Fitting a minibinder to a gammaproteobacterial transporter

An aspartate in a loop of the target, a transporter from Gammaproteobacteria, offers a binder both a negative charge and a backbone open to hydrogen bonding. The structures described here are computed, and every verdict on binding comes from calculation rather than experiment.

Target sequence: MAHLKTLIGTLFLTMALFSTSFVHAKDEKVSKHEGIDITVNINNAGIEELETLLVGIGSSKAKAIVDYRNTNGKFVSIDDLSNVKGIGDRLLEKNRNRIEL

Starting minibinder, 93 residues: SLAAFRFKAIRRYLKSAREEPGVPAEHFAPVEPGLDELDRVLERGEAATLAEADAALERLDAALERAEKQEDLPPEVRQDFRIIRFNIRKERQ

The predicted pose of the binder on its target:
């Protein structure tokens, strides 16, 4: 009986500590974006939406995205965004989780 | 309700951005009154009118517009303000 109570108490305390930390870190990350639109469809979005939702993409680069798809057709891969003038691999990777097709 | 869910999401996002390590609290001073107003609307729940909720979002959006222009604002925080403003405008459609 005493060993079982001690084991249960230790497990409960350990679970409580890890659960609180894990829940806070995970809930903070997941909860921050829940119900908030952070993604943009690069085939449909206008210049203002692209500029607002993409990091490091101002009006000039947003216009370049729109001009590119009007000239070359819809993007079929997120990687194709690096074909747009002024958008390299570093900027693409920063935005990968913000992009939809 | 769906409106309450989105109000909570906007409030939660802004509070989470404020709590990020290394973010100076002073950059959020311009939006604190709007955040407080959002809290009051949510506390009233179904007793809050649509006009009150809309006015709270409008004032928060205006405060965020001023806040995103602050000198020395970290790029992540500026982006967070812009994301919230986009979502406020979408909610008010």
């Amino acid at each position: 009986m005493a060993h079982l109570k001690t084991l249960i108490g230790t497990l409960f305390l350990t679970m409580a500590l890890f659960s609180t930390s894990f829940v806070h870190a995970k809930d903070e990350k997941v909860s921050k974006h829940e119900g908030i639109d952070i993604t943009v469809n690069i085939n449909n979005a206008g210049i203002e939406e692209l500029e607002t939702l993409l990091v490091g993409i101002g009006s000039s680069k947003a216009k370049a995205i729109v001009d590119y798809r009007n000239t070359n057709g819809k993007f079929v891969s997120i990687d194709d965004l690096s074909n747009v003038k002024g958008i390299g691999d570093r900027l693409l990777e920063k935005n990968r989780n913000r992009i939809e097709l | 309700s769906l409106a309450a869910f989105r109000f909570k999401a906007i409030r939660r996002y802004l509070k989470s951005a404020r709590e990020e390590p290394g973010v100076p609290a002073e950059h959020f001073a311009p939006v604190e009154p709007g955040l407080d107003e959002l809290d009051r609307v949510l506390e009233r729940g179904e007793a809050a009118t649509l006009a009150e909720a809309d006015a709270a979002l409008e004032r928060l959006d205006a405060a965020l517009e001023r806040a995103e222009k602050q000198e020395d604002l970290p790029p992540e925080v500026r982006q967070d303000f812009r994301i919230i403003r986009f979502n406020i405008r979408k909610e008010r459609q």

The aspartate is target Asp37. The binder's first helix lies along target residues Lys32 to Ile36, while its fourth meets Asp37 and a target helix bearing Glu49, Thr52 and Leu53. Each mutant is made from, and compared with, the best design so far, called the incumbent.

The first mutant carries F86I, replacing a fourth-helix phenylalanine that rests against target Glu49 and Leu53. It outperforms the starting design in silico by a wide margin and becomes the incumbent. Ile86 keeps both neighbours and adds target Thr52. The binder also repositions: its Lys90 gains a hydrogen bond to the backbone of target Thr39, its Glu68 approaches target Glu48, and its Gln79 leaves target Val55. The compact, branched side chain probably lets the helix seat better.

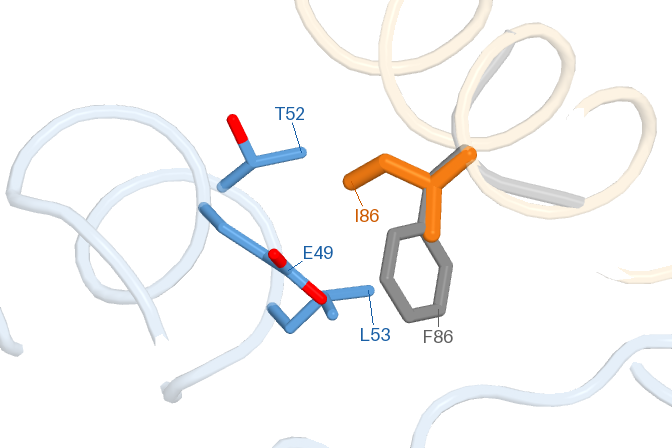
F86I beside target Glu49, Thr52 and Leu53, with the old side chain gray, the new one orange and target residues blue. These views use one predicted model apiece and draw its polar contacts as dashes; the discussion ignores those that don't recur across predictions.

R82N changes a fourth-helix arginine that forms a salt bridge with target Glu48 and lies against Thr52. The predicted effect is negative. Asn82 still meets the threonine, but a short, neutral amide cannot supply the salt bridge, which likely accounts for the loss.

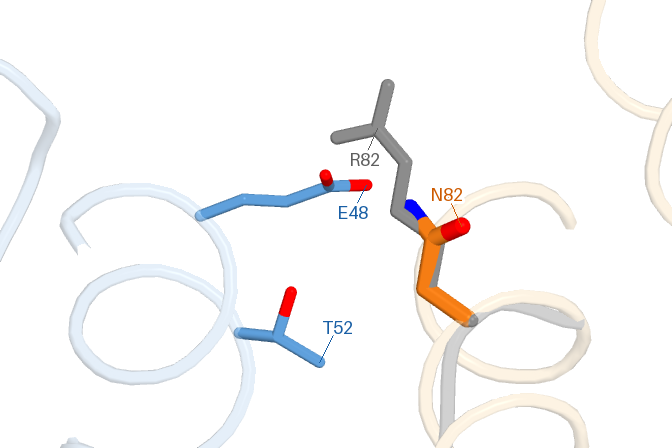
R82N with target Glu48 and Thr52.

The next mutant combines R6Y and I86H. Binder Arg6, in the first helix, grazes target Gly35 and Asp37, while Ile86 covers target Glu49, Thr52 and Leu53. The pair is predicted to be tolerated, but a tie leaves the incumbent in place. Tyr6 brushes only Gly35, and His86 loses Thr52. The binder settles differently, gaining contacts with target Val30, Lys32 and Leu54 that may offset reduced packing on the loop.

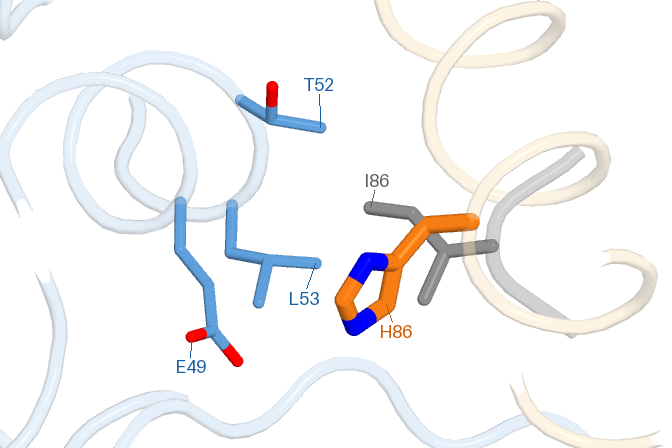
I86H with target Glu49, Thr52 and Leu53.

R6Y is then paired with A9T, at a first-helix alanine that sits against target Gly35 and Ile36. The predicted effect is neutral. Thr9 keeps both contacts, Tyr6 has no lasting partner, and binder Phe5, Asn87 and Lys90 lose some packing against the loop. There appears to be room for threonine, without evident benefit.

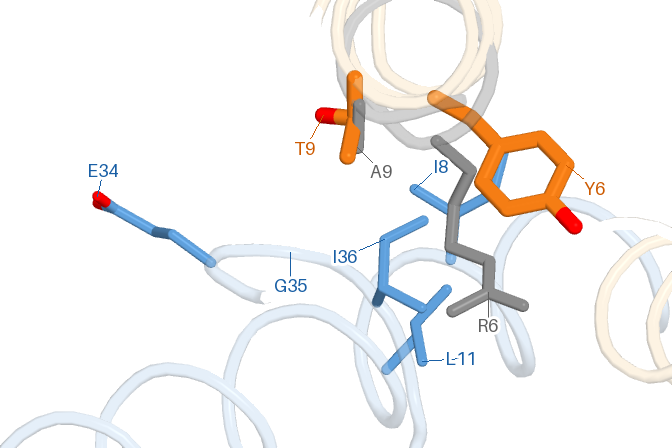
A9T and R6Y with target residues including Glu34, Gly35 and Ile36.

R89Y replaces a fourth-helix arginine that has no consistent contact with the target at this stage. The mutant underperforms in silico. Tyr89 finds no partner either, so direct contacts do not explain the result, although losing a positive charge near an acidic surface may matter.

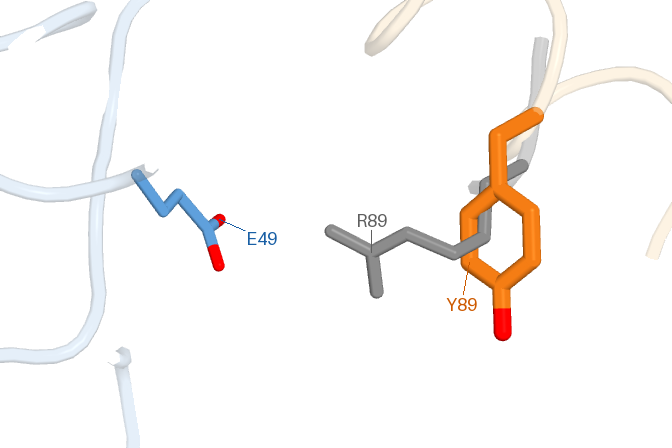
R89Y with target Glu49.

E68H alters the third-helix glutamate that lies near the similarly charged target Glu48. This substitution is predicted to be tolerated, with no gain. His68 does not engage the target, and the lack of benefit suggests that the repulsion costs little.

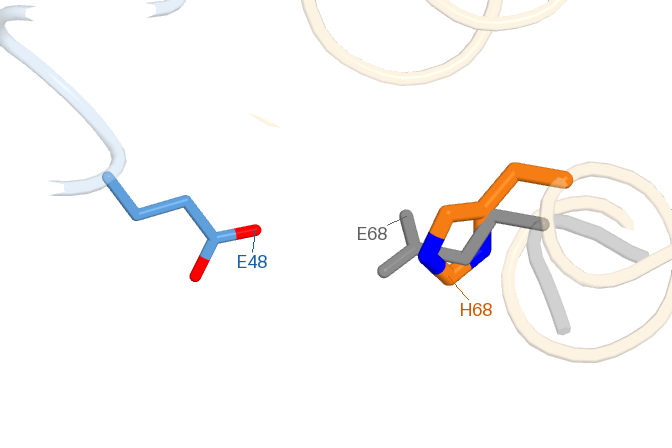
E68H with target Glu48.

E32S changes a second-helix glutamate with no stable target partner, and comes with I86F, which restores the original ring in place of the isoleucine on target Glu49, Thr52 and Leu53. Together they are predicted to be damaging. Phe86 touches those residues and target Asp37 too, but the binder moves and its Lys90 loses the bond to target Thr39. Given the first mutant, the ring is the likelier cause: touching more residues need not mean fitting better.

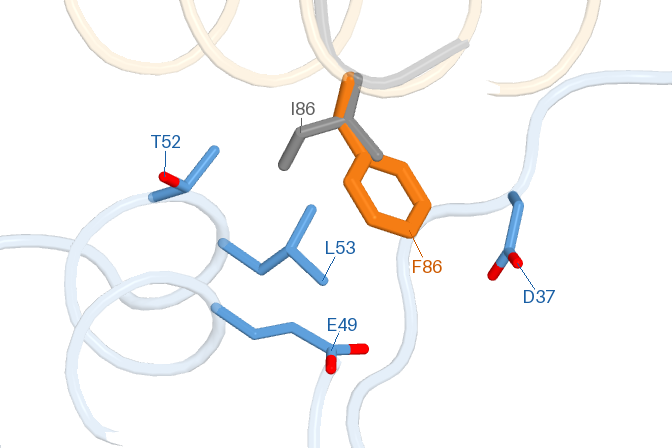
I86F with target Asp37, Glu49, Thr52 and Leu53.

E68R reverses the charge of the binder glutamate near target Glu48. In silico, it underperforms the incumbent. Arg68 forms no salt bridge with the target, and binder Lys90 again loses its bond to the Thr39 backbone, which may be the real cost. Placing opposite charges in the same neighbourhood does not ensure that they pair.

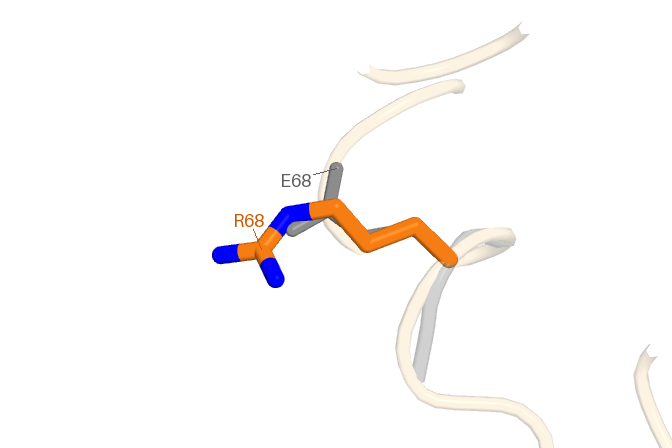
E68R, with no target residue near enough to draw.

Another mutant shortens that glutamate, E68D, and adds N87Q in the fourth helix, where the asparagine contacts target Ile36 and Asp37 and hydrogen bonds to the latter's backbone. The combination is predicted to be advantageous, and both substitutions are carried forward. Asp68 no longer sits close to Glu48. Gln87 keeps the Ile36 contact and the backbone bond, and binder Lys90 gains its own bond to the Asp37 backbone. Better hydrogen bonding along the loop is a plausible reason, though neither substitution can be credited alone.

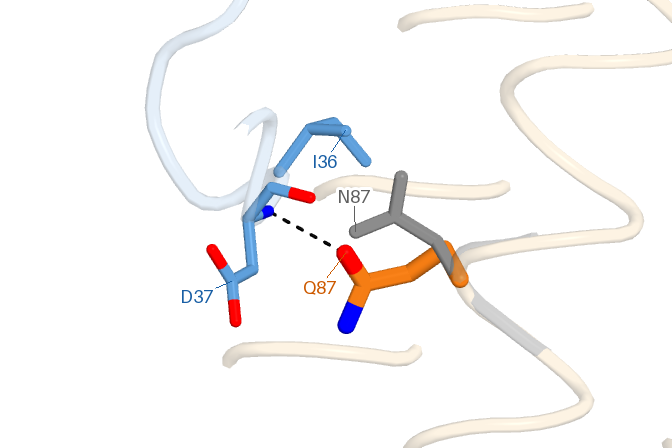
N87Q with target Ile36 and Asp37.

S16N and I86L change a first-helix serine, currently without a regular target contact, and the isoleucine over target Glu49, Thr52 and Leu53. Their predicted effect is negative. Asn16 skims target Lys32, and Leu86 loses Glu49. As the binder reorients, its Ile84 reaches target Ile36, but its Lys90 gives up the backbone bonds to target Asp37 and Thr39. Leucine branches farther from the backbone than isoleucine and may seat the helix differently, although S16N could contribute.

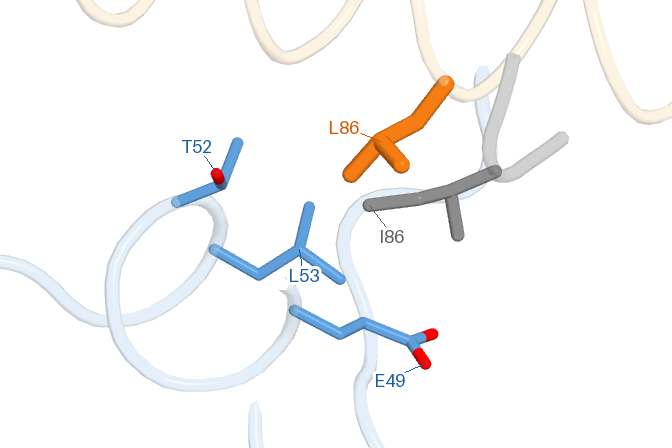
I86L with target Glu49, Thr52 and Leu53.

F5Y and R82K are conservative substitutions at a first-helix ring touching target Gly35 and an arginine that now leans on target Thr52. The mutant matches the incumbent in silico and is not kept. Tyr5 preserves the glycine contact, presumably through the same flat ring, while Lys82 only brushes target Glu48 and Thr52.

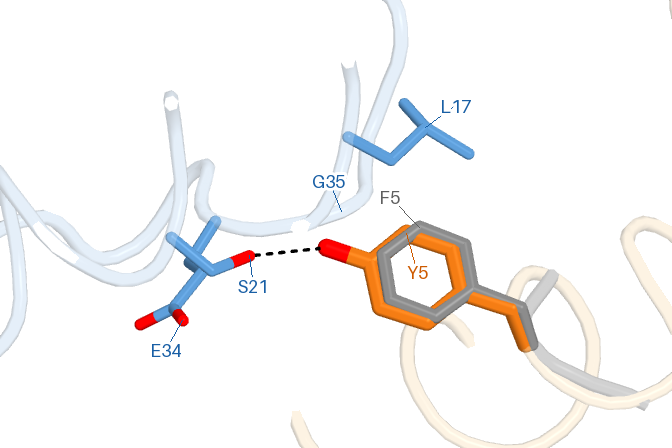
F5Y with target Leu17, Ser21, Glu34 and Gly35.

S16T revisits the unengaged serine alongside K90Y. Binder Lys90, in the fourth helix, forms a salt bridge with target Asp37 and hydrogen bonds to the backbone of Asp37 and Thr39. This pair is predicted to be damaging. Tyr90 exchanges all of those interactions for a hydrogen bond to target Glu49. Binder Thr16 and Glu20 gain, respectively, packing and a salt bridge with target Lys32, apparently too little to make up for releasing the loop.

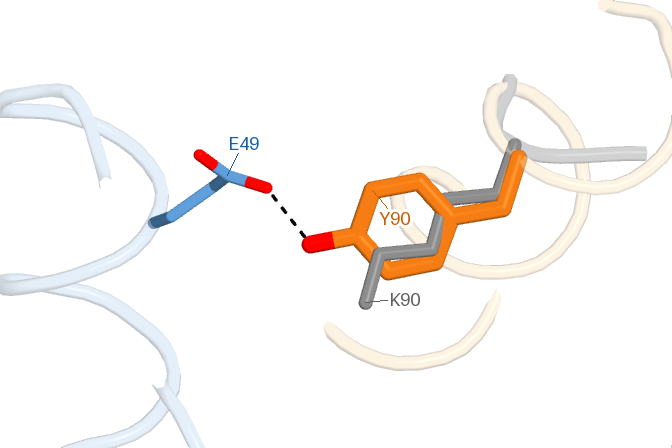
K90Y with target Glu49.

K90R alone replaces the same lysine, with its links to target Asp37 and Thr39. The predicted effect is positive, and this mutant becomes the incumbent. Arg90 retains the backbone bonds and the Asp37 salt bridge while adding a salt bridge to target Glu49. Its broad guanidinium group seems able to serve the target's loop and helix at once.

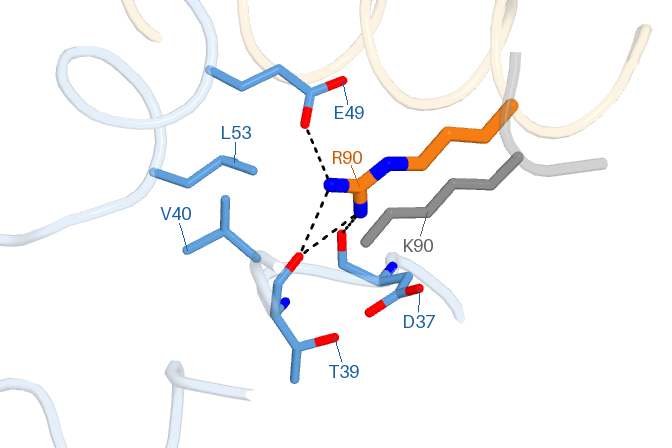
K90R with target Asp37, Thr39, Val40, Glu49 and Leu53.

Y13V and R82H replace a first-helix tyrosine lying across target Lys32 and Ile36 and an arginine now only grazing target Thr52. The resulting design underperforms in silico. Val13 touches target His33 and Ile36 but misses Lys32, His82 stays marginal, and binder Asp80 gains a hydrogen bond to His33. Loss of either the aromatic ring or the positive charge could be responsible.

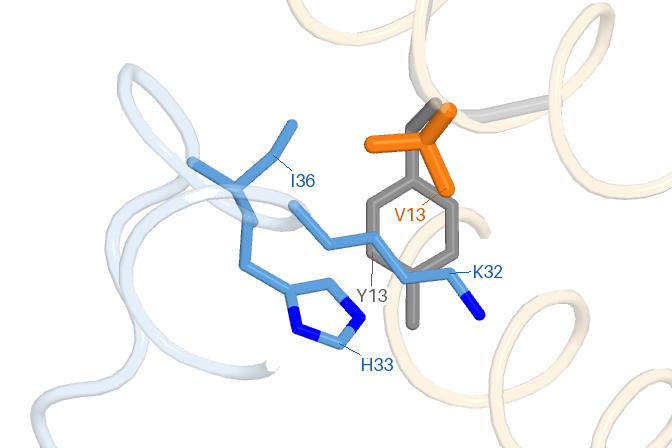
Y13V with target Lys32, His33 and Ile36.

A9G removes the methyl group facing target Gly35 and Ile36, while I86F replaces the isoleucine on target Glu49, Thr52 and Leu53. The predicted effect is strongly negative. Gly9 makes only glancing contact with the loop, and Phe86 trades Leu53 for target Glu48. Phenylalanine is already disfavored here, and glycine may compound the harm by reducing packing and helix stability.

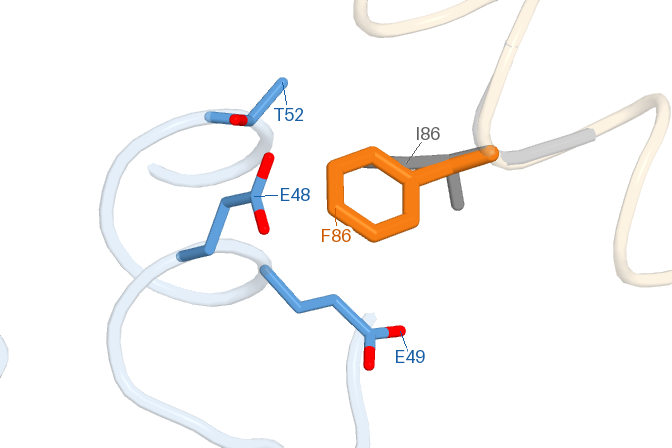
I86F with target Glu48, Glu49 and Thr52.

A9L enlarges that alanine, and I84A trims a fourth-helix isoleucine in light contact with target Ile36. The mutant is predicted to be damaging to the interface. Leu9 touches only target Gly35, and Ala84 falls out of contact. Both positions thus abandon Ile36, which may outweigh a new salt bridge between binder Glu20 and target Lys32.

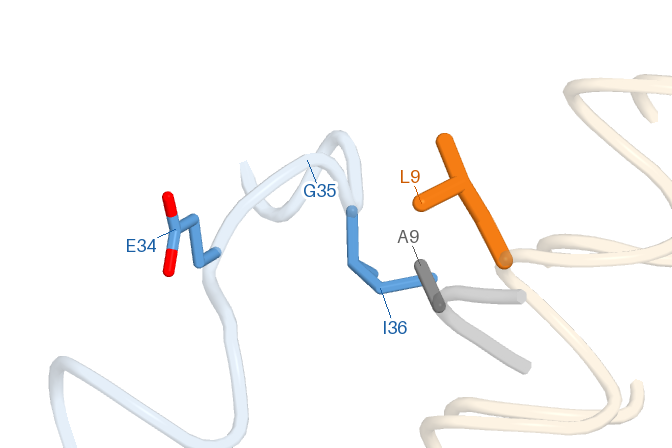
A9L with target Glu34, Gly35 and Ile36.

Y13F removes the hydroxyl from the ring resting on target Lys32 and Ile36. It is predicted to be tolerated, and the incumbent stands. Phe13 keeps both neighbours and adds target His33, suggesting that the hydroxyl is dispensable.

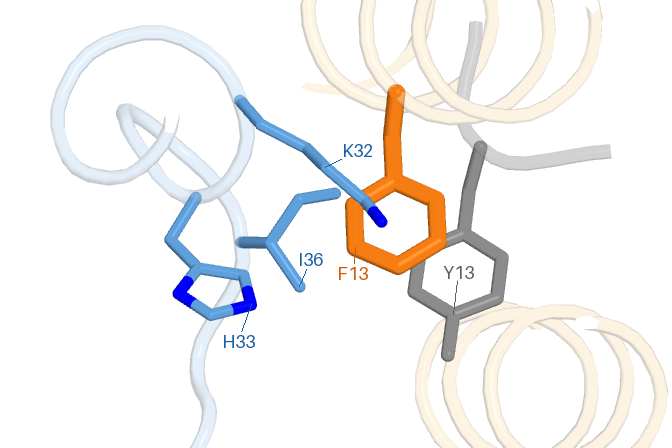
Y13F with target Lys32, His33 and Ile36.

R6S and A9F change an arginine now hydrogen bonded to the backbone of target Gly35 and the alanine against target Gly35 and Ile36. The computed outcome is essentially unchanged. Ser6 loses contact, while Phe9 lies over target Glu34 and Gly35. The ring may compensate for the lost bond, and size alone evidently does not decide what position 9 accepts.

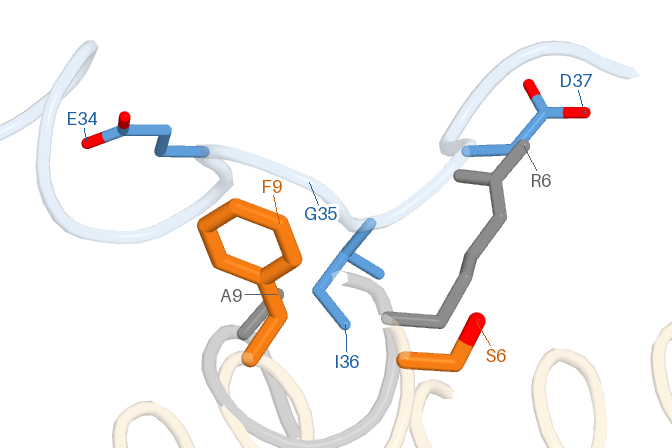
A9F and R6S with target Glu34, Gly35, Ile36 and Asp37.

I83R replaces a fourth-helix isoleucine that lightly meets target Ile36, Thr52 and Leu53. This mutant underperforms in silico. Arg83 presses against target His33, Ile36 and Leu53 but approaches target Arg98, and binder Arg90 loses its bond to the Asp37 backbone. A positive charge is probably ill suited to a largely nonpolar spot beside another arginine.

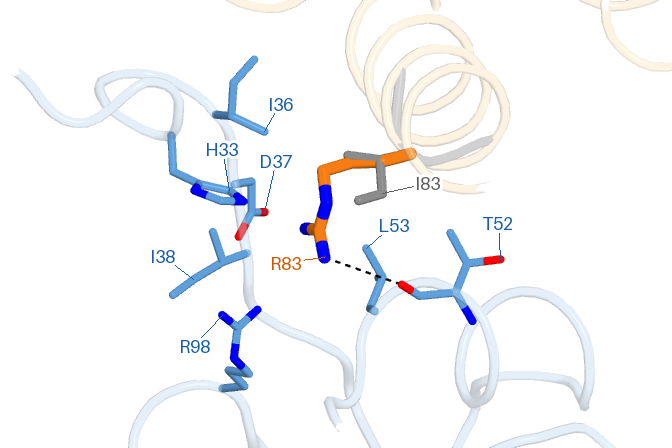
I83R with target residues including His33, Ile36, Leu53 and Arg98.

The best design overall carries E68D, F86I, N87Q and K90R. It far outperforms the starting design in silico, and its interface is predicted with confidence.

Final sequence: SLAAFRFKAIRRYLKSAREEPGVPAEHFAPVEPGLDELDRVLERGEAATLAEADAALERLDAALERADKQEDLPPEVRQDFRIIRIQIRRERQ

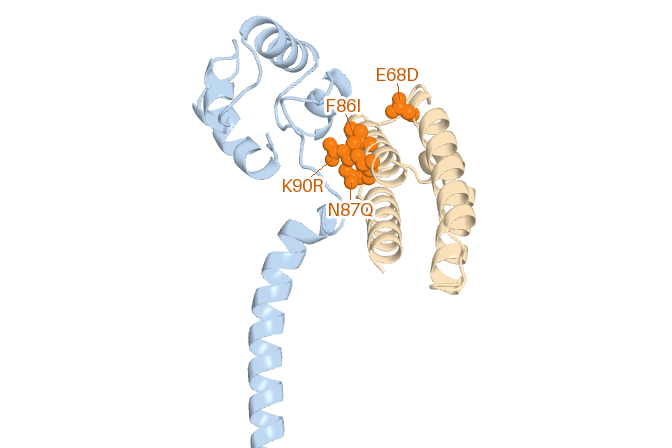
The final complex, with the target pale blue, the binder pale orange and the substituted side chains as orange spheres.

For this target, the predictions favor a binder whose fourth helix joins the Asp37 loop to the neighbouring target helix. Binder position 86 does well with isoleucine against target Glu49, Thr52 and Leu53. Position 90 prefers arginine, which bridges target Asp37 and Glu49 while bonding to the loop backbone. Binder Gln87, favored together with Asp68, also holds that backbone. In the final model, binder Asp80 and Arg89 pair with target Lys32 and Glu48 respectively, and binder Gln79 bonds to the backbone of target Thr52.

On the first helix, the predictions support tyrosine or phenylalanine at positions 5 and 13, with alanine sufficient at 9, covering target Lys32, Gly35 and Ile36. Binder Arg6 and Arg12 add hydrogen bonds to the loop backbone. The predictions disfavor phenylalanine at 86, arginine at 68 or 83, and the neutral replacements tried for binder Arg82 and Arg89. Less directly, the paired substitutions warn against uncovering target Ile36 or loosening the hold of position 90 on the loop.